Side-chain changes in a minibinder for a Roadblock/LAMTOR2 protein

The target is a Roadblock/LAMTOR2 domain-containing protein from Candidatus Lokiarchaeota archaeon.

Target sequence: MADKDKVEQLLAEIMDQIPEVEGLIAADFDGNVLTGQTLTSMDHSKIVEETINVLYASKNLTKQIEKGDINEIRLSSDEGFTLIIFGKELIFIALTGTDAAPSLGLIVRNLSVALSQF

Starting minibinder: LEYERKVLERIFGLAEANYRESLAKFKATSDKKEGARLQAALNFLSRYLGIVKAKIARLKELEAEEAAS

Backbone model:
Amino acid sequence: MADKDKVEQLLAEIMDQIPEVEGLIAADFDGNVLTGQTLTSMDHSKIVEETINVLYASKNLTKQIEKGDINEIRLSSDEGFTLIIFGKELIFIALTGTDAAPSLGLIVRNLSVALSQF
Amino acid sequence: LEYERKVLERIFGLAEANYRESLAKFKATSDKKEGARLQAALNFLSRYLGIVKAKIARLKELEAEEAAS
């Protein structure tokens, strides 16, 4: 099991560096929330549950179109973006507003680097 | 500079509103578990607000220097 305190510190540092990130949640592939920091009160367990559903549906799609393993999911919504990045044992979920569009690449890069540590 | 500052100002407002709401709930609660969760949220939001405020101030300085040149 990944070190919860280390993951929590790393997510806090990412939010410090990229404040356009309005929330960061780390979970495992079984749907367990490891840690979460969101600017607004949210049900982190429910968010992770829904993310797992999206992941499995997305894996079926990429398999059907023969594009290999899924690496990331980006959802563009009326009120913002949801960035879902996968590592070996952890999933990071980042939440942003619509005005963070110029920063999405930076956010994904920082999350990917962080995930590589686990 | 102006775009990035405006994004941070929006986010500061969101975090500040959440801080005030969490503080009010923290003062009203007698549930120890809820109090602990609210204290953790307040600690996080307080740190976050400080960092964003500093970034906004720095961007305002840079904007003023650009306007003066």
């Amino acid at each position: 099991m990944a070190d919860k305190d280390k993951v929590e510190q790393l997510l806090a540092e990412i939010m410090d560096q990229i404040p356009e990130v309005e929330g960061l949640i780390a979970a495992d592939f079984d749907g367990n929330v490891l840690t979460g920091q969101t600017l607004t009160s949210m049900d982190h367990s429910k968010i992770v549950e829904e993310t797992i559903n999206v992941l499995y549906a997305s894996k079926n799609l990429t398999k059907q179109i023969e594009k290999g393993d899924i690496n990331e999911i980006r959802l563009s919504s009326d009120e913002g973006f949801t960035l879902i990045i996968f590592g070996k044992e952890l999933i990071f979920i980042a939440l942003t507003g619509t005005d963070a569009a110029p920063s999405l690449g930076l956010i994904v890069r920082n999350l990917s680097v962080a995930l590589s540590q686990f | 500079l102006e775009y990035e500052r405006k994004v941070l100002e929006r986010i500061f407002g969101l975090a500040e509103a959440n801080y005030r709401e969490s503080l009010a709930k923290f003062k009203a609660t007698s549930d120890k578990k809820e109090g602990a969760r609210l204290q953790a949220a307040l600690n996080f939001l307080s740190r976050y607000l400080g960092i964003v405020k500093a970034k906004i101030a720095r961007l305002k300085e840079l904007e003023a220097e650009e306007a003066a040149s």

None of these binders has been made or tested, so every structure and binding effect here is computed rather than measured.

(1) I11E has an unfavorable predicted effect on binding, so the starting design remains the current lead. Ile11, in the binder's first helix, rests against Glu20 in a target loop. With glutamate there, the binder has no reliably modelled position on the target. A likely reason is repulsion, since a negative charge replaces a nonpolar side chain right beside an acidic residue.

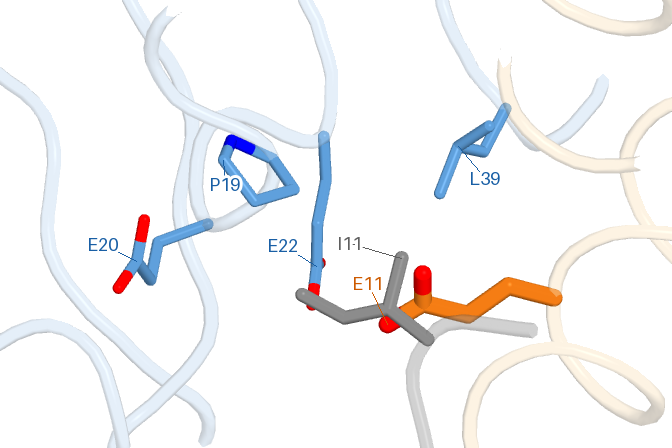
I11E near target Pro19, Glu20, Glu22 and Leu39, with the old side chain in gray, the new one in orange and target residues in blue. Only one of the repeated predictions is pictured each time, with dashes for its possible hydrogen bonds; some don't hold up in repeat predictions, and the text doesn't count them.

(2) In the I51K variant, predicted binding is about as strong as in the current lead, and the change is not kept. Ile51, in the binder's second helix, touches the target's Asp16. Lysine could in principle pair with that acid, but the variant's placement is too uncertain to tell whether it does.

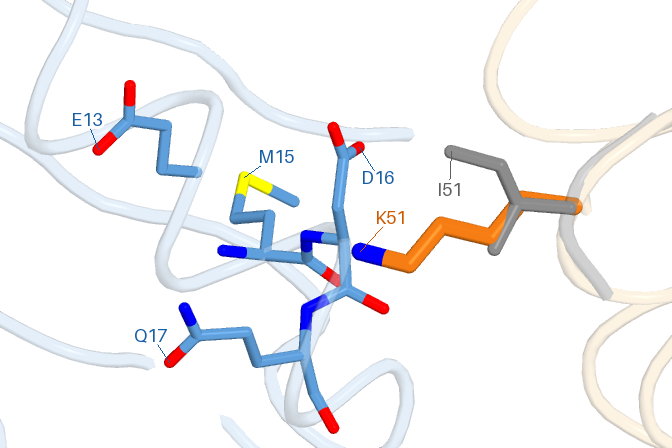
I51K laid onto the earlier design's pose, near target Glu13, Met15, Asp16 and Gln17.

(3) The Y48W variant is one to drop, as it is predicted to bind worse. Tyr48, in the binder's second helix, lies against the target's Pro19 and Leu39 and hydrogen-bonds to the Pro19 backbone. No dependable arrangement emerges for tryptophan. Its bulkier ring may be unable to fit here while offering the same hydrogen bond.

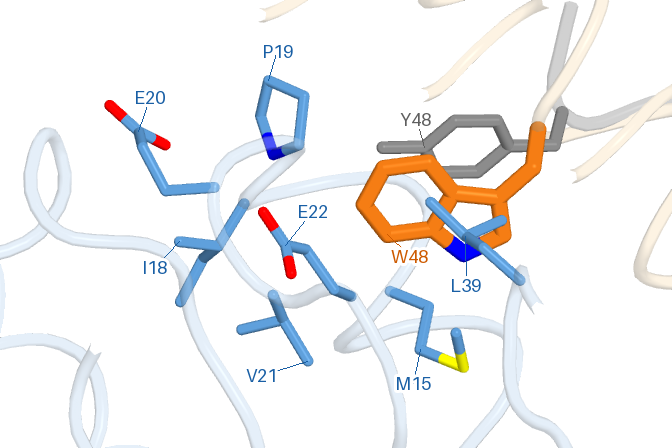
Y48W beside target Met15, Leu39 and the loop from Ile18 to Glu22.

(4) With L14I and A41Q introduced, predicted affinity rises sharply, and this variant becomes the current lead. In the binder's first helix, Leu14 touches the target's Leu39 and Thr40, while Ile14 keeps only Leu39. In the second helix, Ala41 has no steady contact, but Gln41 reaches the backbone of target Thr38 with a hydrogen bond. Binder Ile11 also picks up target Glu22. The new hydrogen bond is a plausible source of the gain, though the two changes arrive together and neither can take the credit alone.

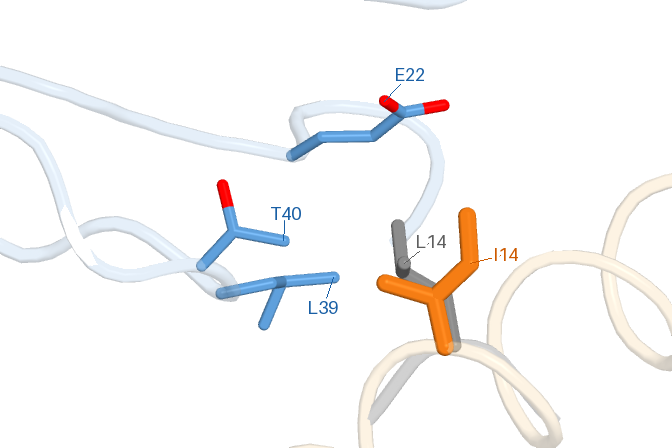
L14I with target Glu22, Leu39 and Thr40.

(5) For R10S with K55M, the predicted interface is far worse than the current lead's, and both are discarded. Arg10, in the binder's first helix, forms salt bridges with the target's Glu22 and Asp99, while Lys55, in the second, leans on target Pro19. The variant cannot be placed with confidence. Serine is too short and lacks the charge to replace those bridges, which may explain the loss, but Met55 could contribute too.

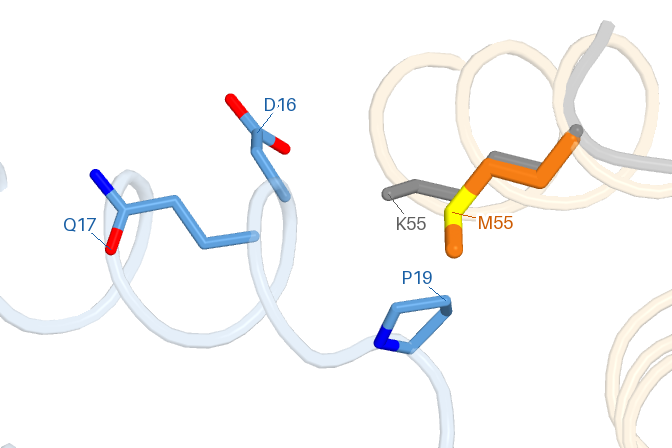
K55M laid onto the earlier design's pose, near target Asp16, Gln17 and Pro19.

(6) The call for I11M is that predicted binding is roughly flat, so isoleucine stays. Methionine touches the same target residues, Glu20 and Glu22, suggesting that another nonpolar side chain can do this job. Elsewhere, binder Ile14 loses touch with target Leu39, and binder Glu4 no longer sits near the like charge of target Glu20. Those two shifts may offset each other.

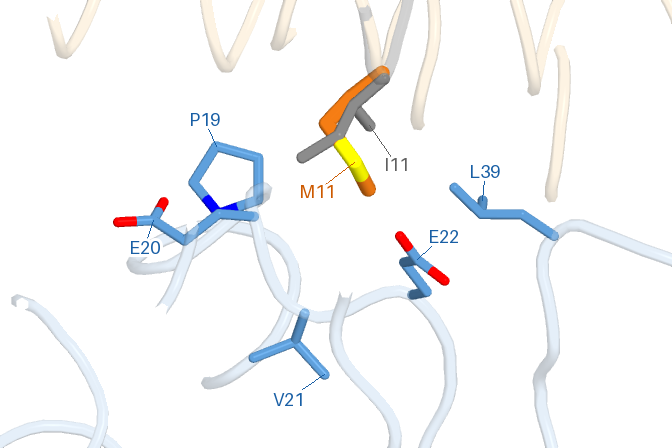
I11M alongside target Pro19, Glu20, Val21, Glu22 and Leu39.

(7) I11N with F44Y has a strongly unfavorable predicted effect, and neither is carried forward. In the current lead, Ile11 covers the target's Glu20 and Glu22, and Phe44, in the binder's second helix, nestles against target Met15, Gln37 and Leu39. The variant yields no trustworthy bound structure. Both changes put polar groups where nonpolar ones make contact, and these may be costly to pull out of water. Their separate effects are unknown.

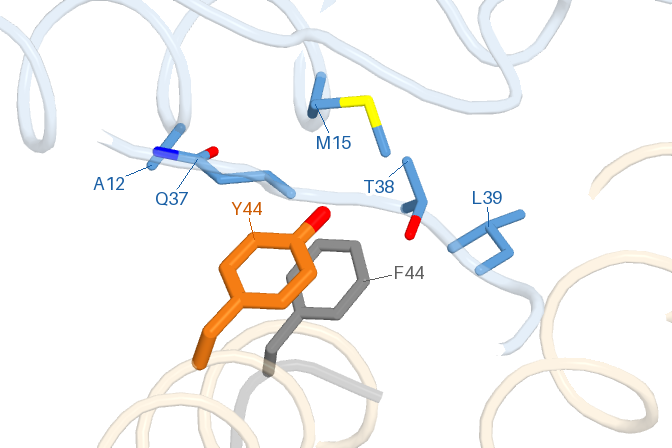
F44Y among target Ala12, Met15, Gln37, Thr38 and Leu39.

(8) In the variant with R10H and F44L, the modelled hold on the target is much weaker than in the current lead, which stands. The new contacts are uncertain. Histidine is shorter than arginine and mostly neutral, so it probably cannot bridge the target's Glu22 and Asp99. Leucine also offers less surface than phenylalanine to target Met15, Gln37 and Leu39. Either change, or both, could be responsible.

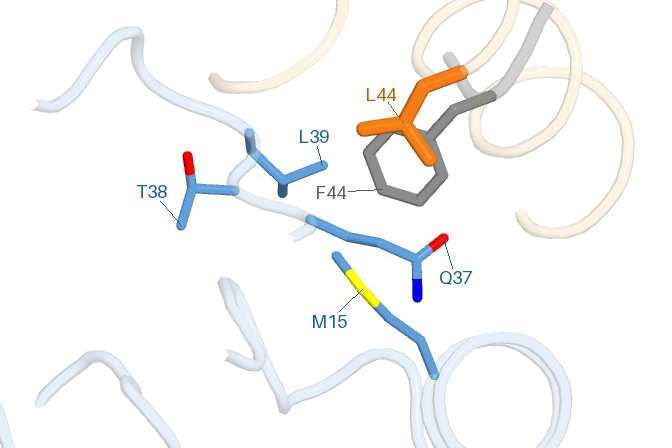
F44L with target Met15, Gln37, Thr38 and Leu39.

(9) The variant pairing R10H with N18Y is dropped, with far worse predicted binding. Asn18, in the binder's first helix, touches the target's Leu39 and hydrogen-bonds to its backbone. Where the larger tyrosine would sit is unclear, because no convincing binding mode appears. Each variant so far that removes binder Arg10 fares badly, which points toward its salt bridges, although each also carries a second change.

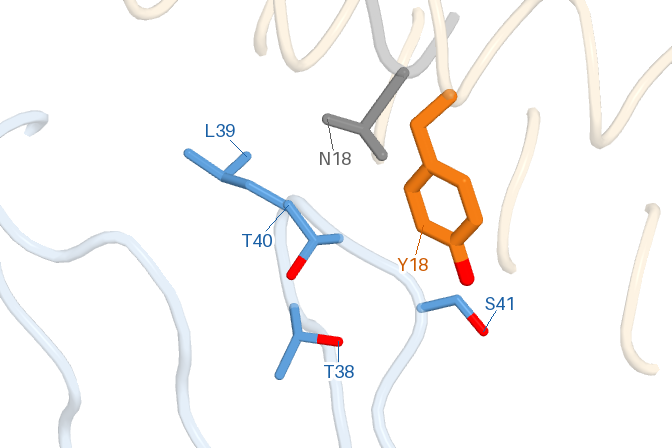
N18Y near target Thr38, Leu39, Thr40 and Ser41.

(10) With R10K introduced alone, predicted affinity falls, and arginine is retained. Lysine keeps the salt bridge to target Asp99 but loses the one to Glu22. The binder's Tyr3, Ile11 and Ile14 also lose their packing against target Asp99, Glu22 and Leu39, respectively. Positive charge alone seems insufficient. Arginine's broad, forked tip is probably what lets one side chain engage both acids.

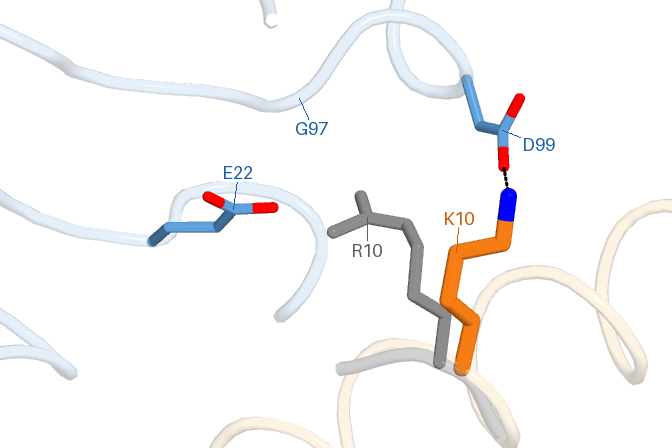
R10K with target Glu22, Gly97 and Asp99.

(11) For L8E, the interface is expected to be worse than the current lead's, so the change is set aside. Both leucine and glutamate touch target Pro19 from the binder's first helix. Around them, binder Val7 gains contact with target Pro19 and Glu20, and binder Ile11 with Pro19, while binder Glu4 is no longer close to Glu20. Binder Tyr3 stops packing against target Asp99 and Pro102. That loss, or an added negative charge near an acidic loop, may outweigh the gains.

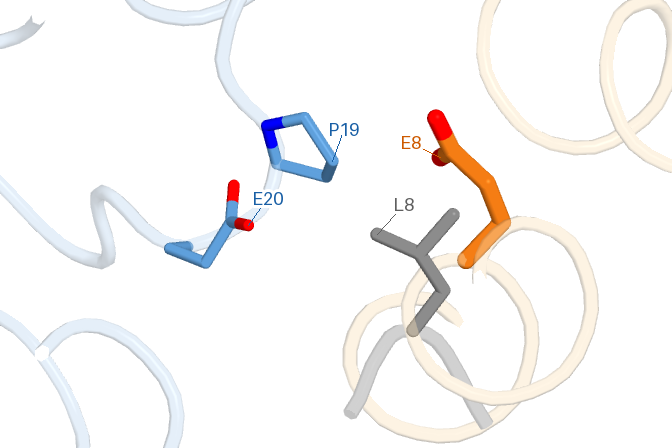
L8E beside target Pro19 and Glu20.

(12) The call for L8I is that predicted binding is down, and leucine stays. Isoleucine still touches target Pro19 and no other contact changes, so the contacts do not explain the result.

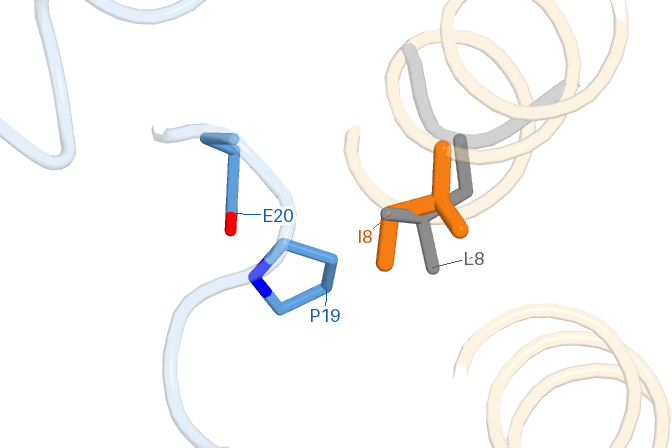
L8I beside target Pro19 and Glu20.

(13) N18G has essentially no predicted effect on binding and is not adopted. Glycine gives up asparagine's hydrogen bond to the backbone of target Leu39 and only grazes that residue. Binder Glu4 also ceases to sit near target Glu20. Either the hydrogen bond is worth little, or reduced repulsion makes up for it.

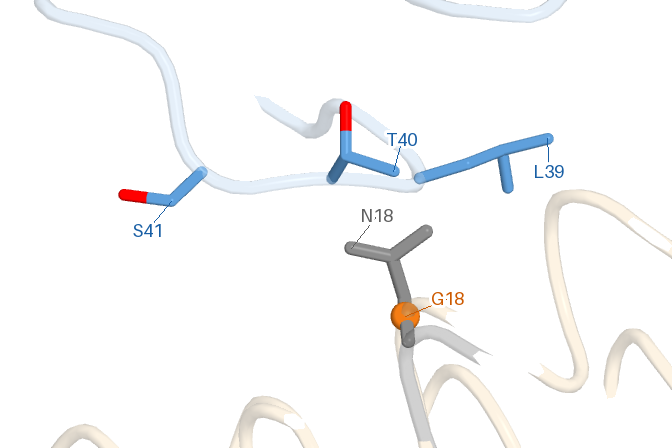
N18G near target Leu39, Thr40 and Ser41.

(14) In the I11V variant, predicted binding is stronger than in the current lead, which it replaces. Isoleucine touches both Glu20 and Glu22 of the target, whereas valine, one carbon smaller, touches only Glu22. The close approach of binder Glu4 to target Glu20 disappears, but that also happens in variants that gain nothing. A compact nonpolar side chain may simply fit this spot better, though the contacts do not settle it.

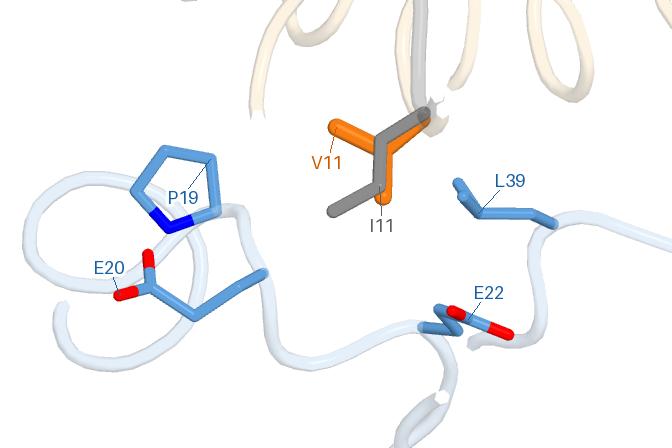
I11V with target Pro19, Glu20, Glu22 and Leu39.

(15) The Y48K variant is a keeper: it is predicted to bind far better and becomes the current lead. Like tyrosine, lysine lies against the target's Met15 and Leu39 and hydrogen-bonds to the Pro19 backbone. It no longer packs against Pro19, but adds a hydrogen bond to the backbone of target Val21. Its slim, flexible chain probably delivers an amino group to backbone oxygens in a way that neither tyrosine nor tryptophan can. Other contacts shift too. Binder Leu8 gains target Glu20, binder Val11 trades Glu22 for Glu20, and binder Phe44 gains Thr38, while the binder's Val52 and Lys55 let go of Pro19.

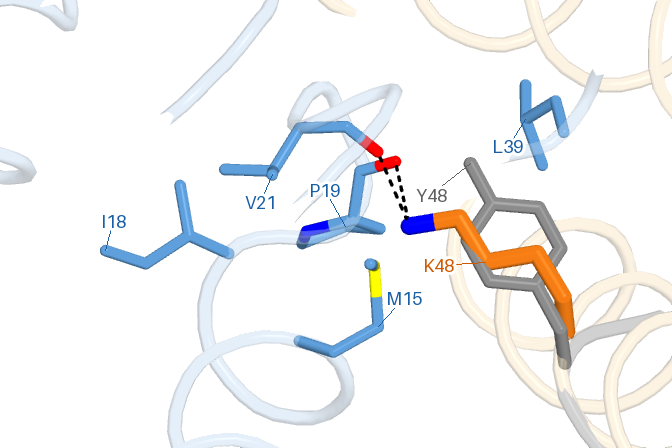
Y48K among target Met15, Ile18, Pro19, Val21 and Leu39.

(16) With I51V introduced, predicted affinity holds about steady, and the current lead is unchanged. Valine touches target Asp16 just as isoleucine does, and the only contact lost is binder Arg10's packing against target Asp99. Since lysine also makes little difference at binder position 51, the site appears tolerant.

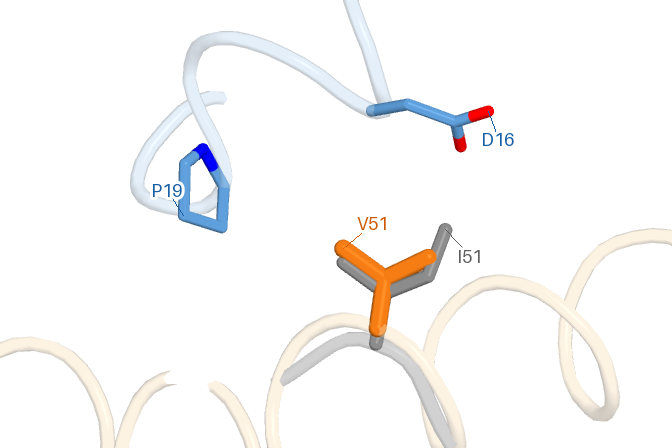
I51V near target Asp16 and Pro19.

The best design overall is variant 15, which carries I11V, L14I, A41Q and Y48K. It is predicted to bind far better than the starting design, with a confidently modelled interface.

Final sequence: LEYERKVLERVFGIAEANYRESLAKFKATSDKKEGARLQAQLNFLSRKLGIVKAKIARLKELEAEEAAS

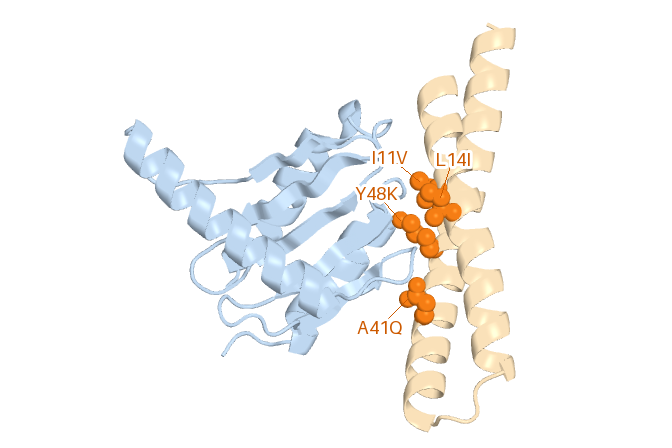
The whole final complex, with the target in pale blue, the binder in pale orange and the side chains that differ from the start as orange spheres.

For this target, the predictions favor a binder that pairs with its acids and hydrogen-bonds to its backbone. On the binder, that means arginine at position 10 to span target Glu22 and Asp99, and lysine at 48 to reach the backbone of target Pro19 and Val21. Glutamine at 41, bonding to the backbone of target Thr38, is favored together with isoleucine at 14.

Around these, the predictions favor nonpolar packing: the binder's Leu8 and a small Val11 against the target's Pro19 and Glu20 loop, and binder Phe44 against the patch around target Met15 and Leu39, although Phe44 is never changed alone. The binder's Tyr3, Val7, Leu45 and Arg47 also make contacts but are never varied, while positions 18 and 51 allow some latitude.

The predictions argue against acids at binder positions 8 and 11, tryptophan at 48 and any of the tried replacements for Arg10. Even swaps as mild as L8I and R10K weaken modelled binding, so shape appears to matter along with charge.